# Designing a minibinder against a Sporocytophaga RNA-binding protein

The target was an RNA-binding protein from Sporocytophaga, possibly a single domain of it. The site was a largely helical surface with exposed hydrophobic side chains, and the binder was a three-helix miniprotein of 71 residues.

Target sequence: MYKKPEKIKTPTSRNSDVASLKDCIDDLINVYKLRGRLSEAEITGNWEKIMGKTISSRTEEIYFKDKKLFIKINSAPLKNELSFSKNKIIEKINEAVKSDVVSEIIFL

Starting binder sequence: SMNPEVLKKIRIVKRRVEATESVSVLRRELRFLKNKLRQASKYDKEFKEILRIVIRWLEKRLEELREEAAQ

Predicted complex (target, then binder):
């Protein structure tokens, strides 16, 4: 019975079985990380559809940073009202895109 | 339903799992993927299915190596 040759002896494979297997698994997982970023774009691109005209017309800025959604509202009464409902808003947004994209909202 | 790019990457992962002889490497990746599955969103059904498939391949490979060592 012949033993298999030692694997991956070339310079291009010297990071061994750990690096090769890990790399291909990471490549597969990264497809789904990219899908998460596309969901962020869906939220910001469909802001009016998700939250309605009243909120969208008073939204000056909206962007993501580290799963936190930053929203600048140009109406102090509306901003105050929305701040009391952050968890409900997070649930509404994530349901709209069928993904756990937003973990926290920060009103600016 | 599954993207052709994803199918290609899945096939690559399967070949690499089958070619891996290091128990420690397989166990490390198995633990990593089980953690990913536990953290995955309830909305990411395809991602979770893919994780379960690769986990099954890693477990099968570990069992194959155990049986080979016993012979």
């Amino acid at each position: 019975m012949y033993k298999k040759p030692e694997k991956i002896k070339t310079p291009t494979s010297r990071n061994s079985d750990v690096a090769s297997l890990k790399d291909c698994i990471d490549d597969l997982i990264n497809v789904y990380k990219l899908r998460g970023r596309l969901s962020e774009a869906e939220i910001t691109g469909n802001w009016e559809k998700i939250m309605g005209k009243t909120i969208s017309s008073r939204t000056e800025e909206i962007y993501f940073k580290d799963k936190k959604l930053f929203i600048k509202i140009n109406s102090a009464p509306l901003k105050n009202e929305l701040s009391f409902s952050k968890n409900k808003i997070i649930e509404k947004i994530n349901e709209a895109v069928k993904s756990d994209v937003v973990s926290e909202i920060i009103f600016l | 339903s599954m993207n052709p790019e994803v199918l290609k990457k899945i096939r690559i992962v399967k070949r690499r799992v089958e070619a891996t002889e290091s128990v420690s490497v397989l166990r490390r990746e198995l633990r990593f993927l089980k953690n990913k599955l536990r953290q995955a969103s309830k909305y990411d059904k395809e991602f979770k299915e893919i994780l379960r498939i690769v986990i099954r391949w890693l477990e099968k490979r570990l069992e194959e190596l155990r049986e080979e060592a016993a012979q």

All structures and binding outcomes here were computed, and none was checked by experiment.

In the starting model, the binder's helices lay against target Leu21, Cys24, Ile25, Leu28, Ile29, Val31 and Tyr32. The loop between its second and third helices reached the target near Asp100. Each trial altered the incumbent, the best design so far, and was compared with it.

## Trial 1: R16K

In the R16K variant, the predicted interaction with the target was preserved. Arg16, in the binder's first helix, had hydrogen-bonded to target Ser20 and packed against Leu21 and Cys24. Lysine kept that packing and bonded instead to the backbone of target Ala19. Both side chains have a long hydrocarbon stem, which probably made them interchangeable. The incumbent stayed.

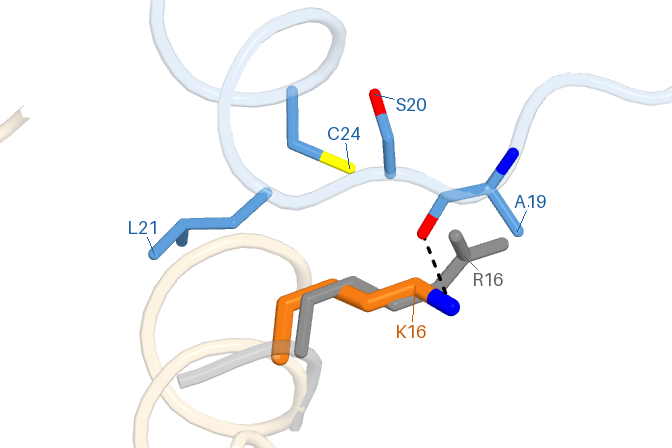
R16K beside target Ala19, Ser20, Leu21 and Cys24, with the old side chain gray, the new one orange and the target's residues blue. The close-ups each come from a single predicted structure, whose polar contacts are dashed; the description keeps to bonds found in a majority of the models.

## Trial 2: R16M

R16M, compared with the incumbent, was predicted to preserve affinity. Methionine gave up both the charge and the hydrogen bond but still lay against target Ser20, Leu21 and Cys24. This suggested that the position needed nonpolar contact more than a polar tip. The change was not kept.

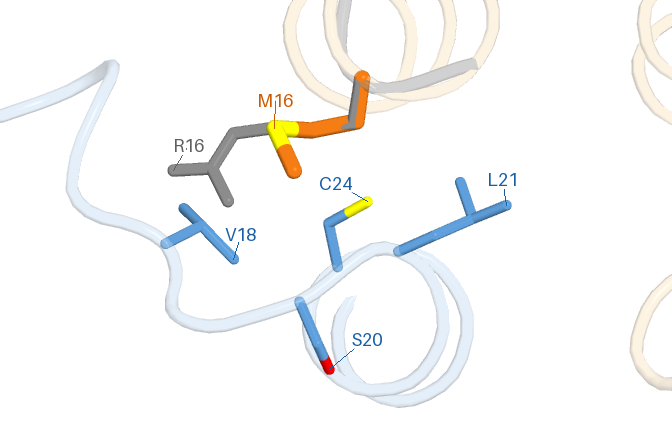
R16M near target Ser20, Leu21 and Cys24, with the old binder laid onto the new pose.

## Trial 3: A19S

The modeled complex suggested that A19S left binding essentially unchanged. At this position in the binder's first helix, neither alanine nor serine made steady contact with the target, so the added hydroxyl had no partner there. Alanine remained.

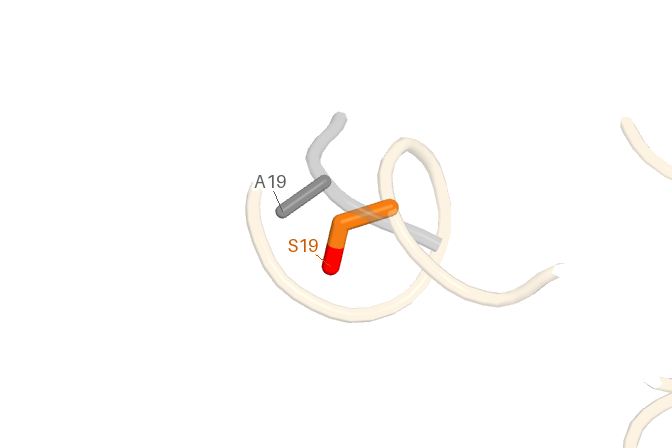
A19S, with no target residue close enough to be drawn.

## Trial 4: T20E

Adding T20E was expected to make little difference to binding. In the loop after the binder's first helix, glutamate rested on target Leu21 as threonine had. Binder Ile12 gained contact with target Cys24, and binder Arg16 bonded to the backbone of target Ala19, but these additions brought no clear benefit. The incumbent stood.

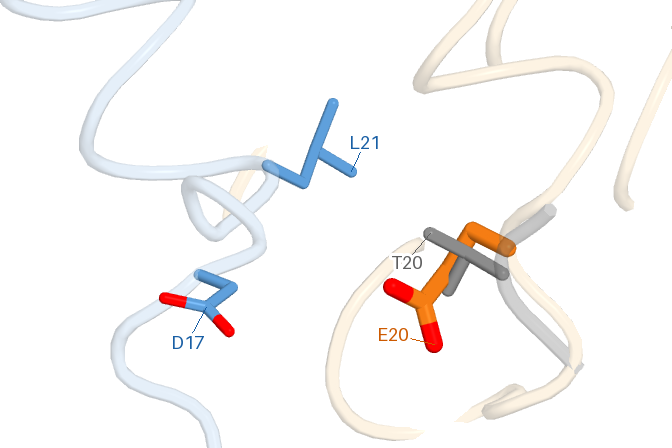
T20E with target Asp17 and Leu21.

## Trial 5: E21D, F32Y, L58I

The predicted annotation for E21D, F32Y and L58I together was affinity-neutral. Binder loop position 21 had no steady target contact with either acid. In the second helix, tyrosine covered target Ile29 as phenylalanine had, consistent with the aromatic ring they share. Position 58, in the third helix, merely grazed the target, at Leu21 before and Ile25 afterward. None of the changes was retained.

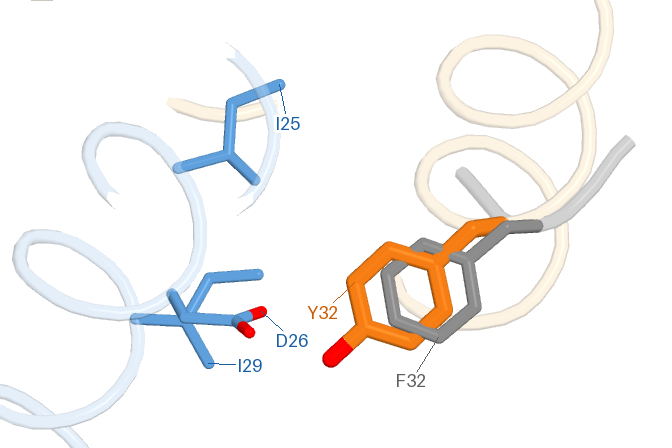
F32Y with target Ile25, Asp26 and Ile29.

## Trial 6: R16L, K36E, S41N

With R16L, K36E and S41N, the modeled interaction was about as strong as before. Leucine preserved the binder's packing on target Leu21 and Cys24. In the second helix, Glu36 formed a salt bridge with target Lys33, where lysine had made no steady contact. However, loop residue Asn41 lost the serine's hydrogen bond to target Asp100, and binder Val13 slipped off target Leu28. Gains and losses may have canceled, and the set was dropped.

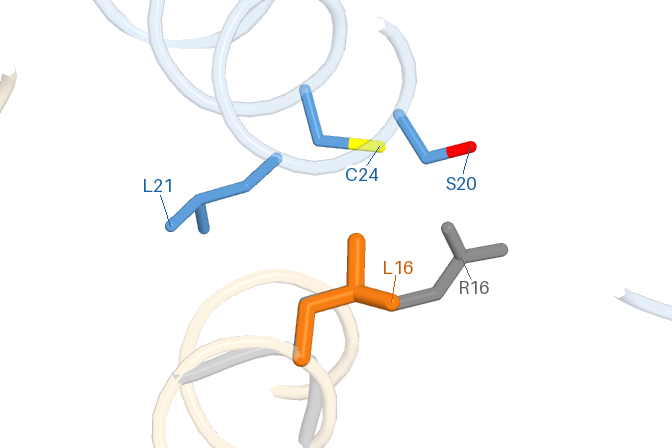
R16L with target Ser20, Leu21 and Cys24, the old binder superposed on the new pose.

## Trial 7: V54L

V54L was predicted to leave affinity near that of the incumbent. Valine in the binder's third helix had only brushed target Leu28, whereas the longer leucine packed against it. Binder Val13 lost its own contact with Leu28, so one hydrophobic contact seemed simply to replace another. Valine stayed.

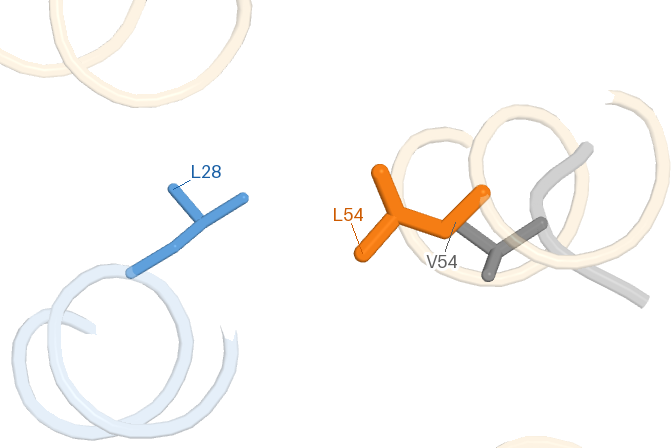
V54L beside target Leu28.

## Trial 8: R16Q, K36Q, E46Q

The model suggested that R16Q, K36Q and E46Q together did not appreciably change binding. Binder Gln16 still packed on target Leu21 and Cys24, and Gln36 lightly touched target Ile29. In the third helix, Glu46 had formed a salt bridge with target Arg35 and a hydrogen bond with Tyr32. Neutral glutamine kept only the hydrogen bond, so the bridge appeared dispensable in this combination. The incumbent was unchanged.

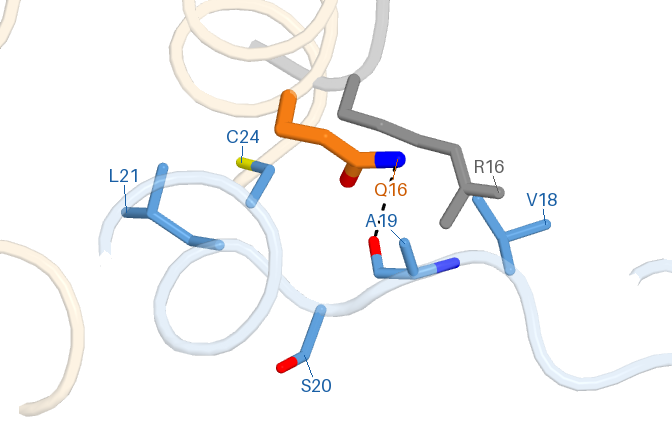
R16Q with target Val18, Ala19, Ser20, Leu21 and Cys24.

## Trial 9: V6I, I12A, V54T

Adding V6I, I12A and V54T was expected to leave binding much the same. In the binder's first helix, Ile6 turned valine's glancing contacts into packing on target Val31, Tyr32 and Arg35, while Ala12 grazed Cys24 as isoleucine had. The more polar Thr54 lost valine's faint contact with target Leu28. Any benefit from the larger residue at position 6 could not be separated from the other changes, and the set was not adopted.

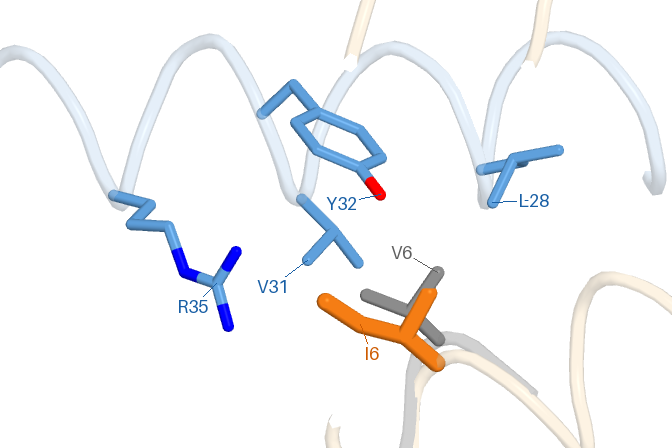
V6I with target Leu28, Val31, Tyr32 and Arg35, the old binder laid onto the new pose.

## Trial 10: A19D

A19D was annotated as affinity-neutral in the prediction. Binder Asp19, like alanine and serine before it, found no steady partner on the target, which probably explained why a charge was tolerated. Binder Arg16 again bonded to the backbone of target Ala19 without evident advantage. The change was set aside.

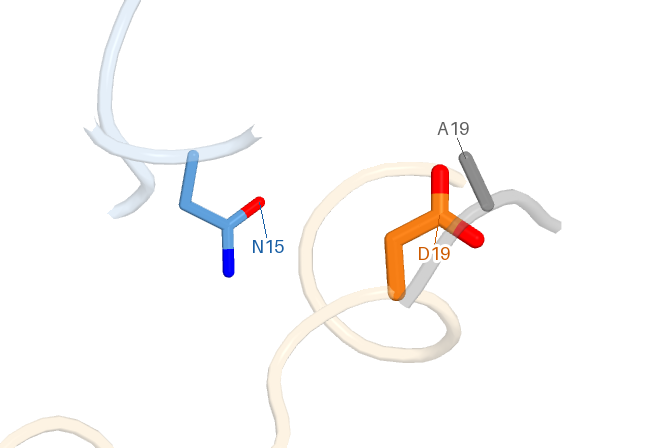
A19D with target Asn15.

## Trial 11: K9E, A19M, E29F

In the variant carrying K9E, A19M and E29F, the predicted interaction was weakened. The binder could not be placed reliably, so only the old contacts offered clues. Binder Lys9 had lain against target Asp27, Leu28 and Val31, and glutamate there might have been repelled by Asp27. Binder Glu29, in the second helix, had packed on target Leu21, Lys22 and Ile25, where a rigid ring might have fitted poorly and lacked a charge to complement the lysine. Position 19 had made no steady contact. No single change could be blamed, and the incumbent remained.

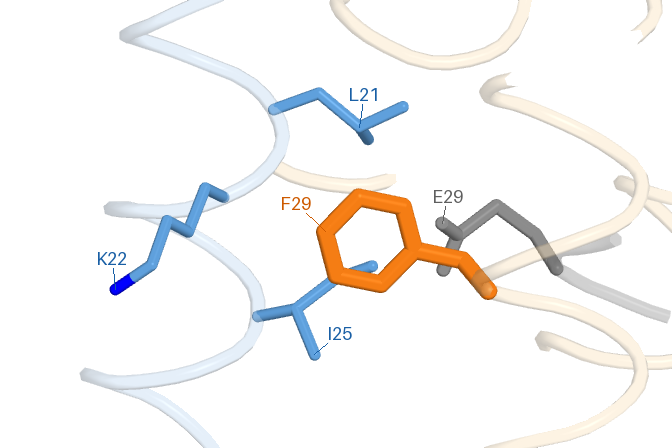
E29F with target Leu21, Lys22 and Ile25.

## Trial 12: V17A, Y43F, E46Q

V17A, Y43F and E46Q, compared with the incumbent, were predicted to enhance affinity greatly. The binder shifted on the target. Its loop residue Tyr43 had hydrogen-bonded to target Glu95 and packed against Lys98, Ser99 and Asp100. Phenylalanine, lacking the hydroxyl, instead lay on target Lys68 and bonded through its backbone to Ser103. Binder Gln46 packed on target Tyr32 without glutamate's polar links, while position 17, in the first helix, still only grazed target Leu21.

Binder Ser1 also gained a hydrogen bond to the backbone of target Lys98, and binder Asn3 and Val6 packed on target Arg35. Losing the old polar links may have allowed a better overall fit, although no change was tested alone. All three were carried into the new incumbent.

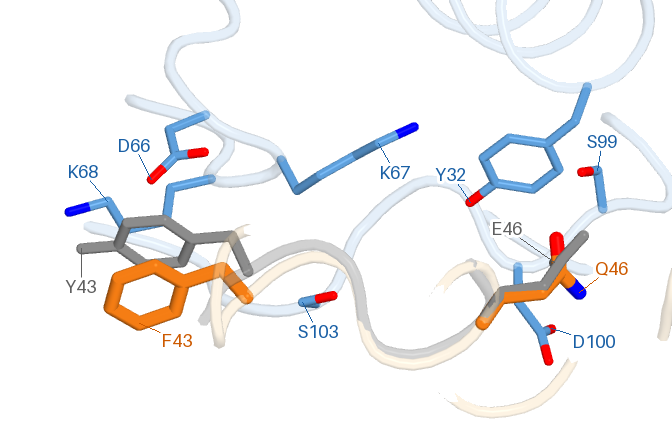
Y43F and E46Q with target Tyr32, Lys68, Asp100 and Ser103, the old binder laid onto the new pose.

## Trial 13: S1K, F32W, F47S

The modeled complex suggested that S1K, F32W and F47S loosened binding severely, and the pose moved. Binder Lys1 lost the serine's hydrogen bonds to target Lys98 and Asp100. The bulkier Trp32 kept target Ile29 but exchanged Ile25 for Arg35. In the third helix, Phe47 had covered target Ile29 and Tyr32 and bonded to Tyr32 through its backbone, whereas serine packed only on Leu34. Removing a ring from this hydrophobic patch was a plausible cause, though not an isolated one. The set was rejected.

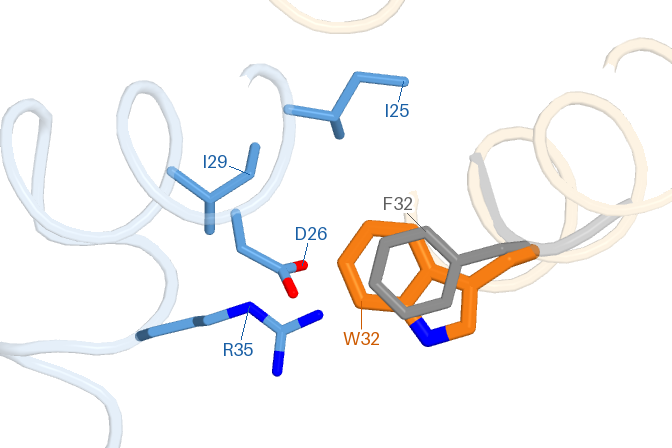
F32W with target Ile25, Asp26, Ile29 and Arg35, the old binder superposed on the new pose.

## Trial 14: D44M

Adding D44M was expected to make binding weaker. In the incumbent, binder loop residue Asp44 hydrogen-bonded to target Tyr32 and packed against it and Lys67, whose positive charge suited an acid. Methionine abandoned these partners for target Asp100. The loop found other contacts, but binder Ser1 lost its bond to target Lys98, and binder Val6 left target Val31 and Arg35. Aspartate, which appeared to help seat the whole binder, was retained.

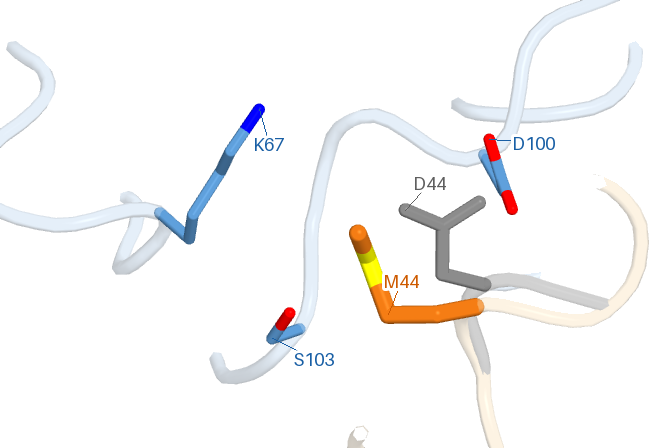
D44M with target Lys67, Asp100 and Ser103, the old binder laid onto the new pose.

## Trial 15: D44Q

The predicted annotation for D44Q was strongly affinity-reducing. Glutamine can form hydrogen bonds, yet it made none to target Tyr32 and only skimmed Lys67 and Asp100. The same contacts of binder Ser1 and Val6 disappeared. Polarity alone thus seemed insufficient, and aspartate's short reach, its charge or both probably mattered. The contacts did not clearly explain why glutamine fared worse than methionine. The incumbent stayed.

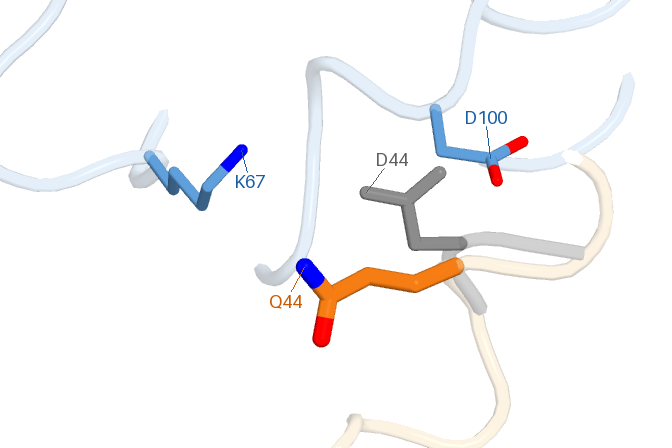
D44Q with target Lys67 and Asp100, the old binder superposed on the new pose.

## Trial 16: E5R, D44N, F47E

In the variant with E5R, D44N and F47E, the predicted interaction was greatly weakened, and no dependable pose emerged. Glu5, in the binder's first helix, had formed a salt bridge with target Arg35, which arginine would tend to repel. Asn44 kept aspartate's size but removed its charge, and Glu47 replaced the ring on target Ile29 and Tyr32 with an acid. Each could have contributed, so the trial did not settle whether asparagine alone was tolerable. All three were discarded.

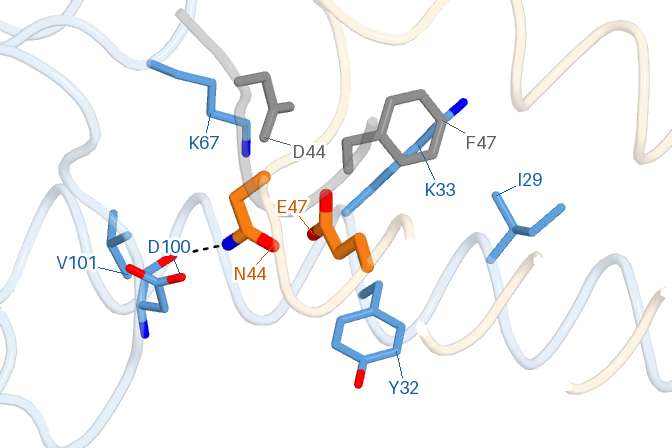
D44N and F47E with target Ile29, Tyr32, Lys33, Lys67 and Asp100.

## Trial 17: F43N

F43N, compared with the incumbent, was predicted to enhance affinity. Binder Phe43 had packed on target Lys68 and made a backbone hydrogen bond to Ser103. Asparagine instead hydrogen-bonded to target Asp66. A small amide able to donate a hydrogen bond apparently suited this charged patch better than a nonpolar ring. The change was kept.

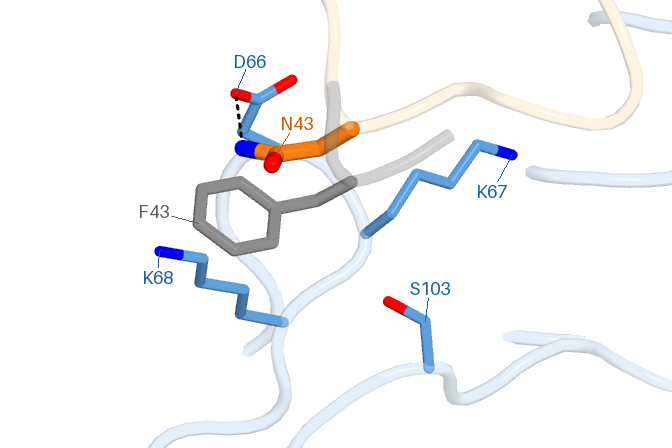
F43N with target Asp66, Lys67, Lys68 and Ser103.

## The final design

The best design overall carried V17A, Y43N and E46Q relative to the start. Its interface was modeled with confidence, and its predicted binding was far better than that of the starting binder.

Final binder sequence: SMNPEVLKKIRIVKRRAEATESVSVLRRELRFLKNKLRQASKNDKQFKEILRIVIRWLEKRLEELREEAAQ

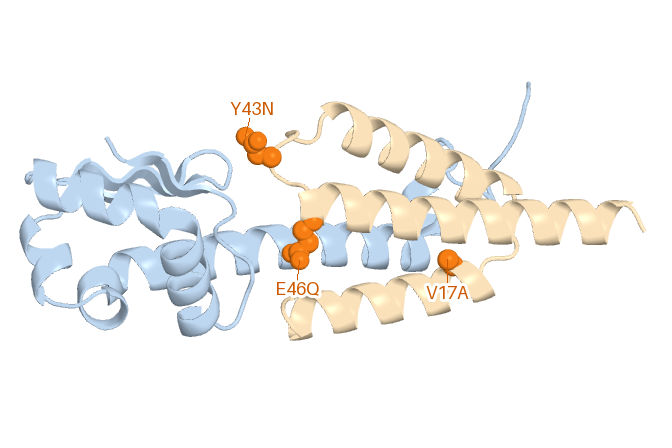
The final complex, with the target pale blue, the binder pale orange and the side chains that differ from the start as orange spheres.

## What the target wants from a binder

The predictions favored hydrophobic cover for the target's helical face from Leu21 to Tyr32. Binder Val6, Ile10, Ile12, Val13, Val25, Phe32, Leu33, Phe47 and Ile50 supplied it, helped by the stems of Lys9, Arg16 and Glu29. Lys9 also paired with target Asp27 in the final model. Position 16 accepted varied side chains that could pack on target Leu21 and Cys24, and position 19 tolerated serine or aspartate.

In the binder's loop, the models favored short polar side chains: Ser41 and Asn43 bonding to target Asp66, and Asp44 bonding to target Tyr32 beside Lys67. Asp44 had the clearest support, since both of its single replacements lowered predicted affinity. Ala17 and Gln46 belonged to the favored design, but their separate contributions were unknown.

The predictions argued against longer, uncharged residues at binder position 44. Less certainly, because these changes came in groups, they discouraged polar replacements for Phe47, charge reversals at Glu5 or Lys9, lysine at position 1, and added bulk such as Phe29 or Trp32.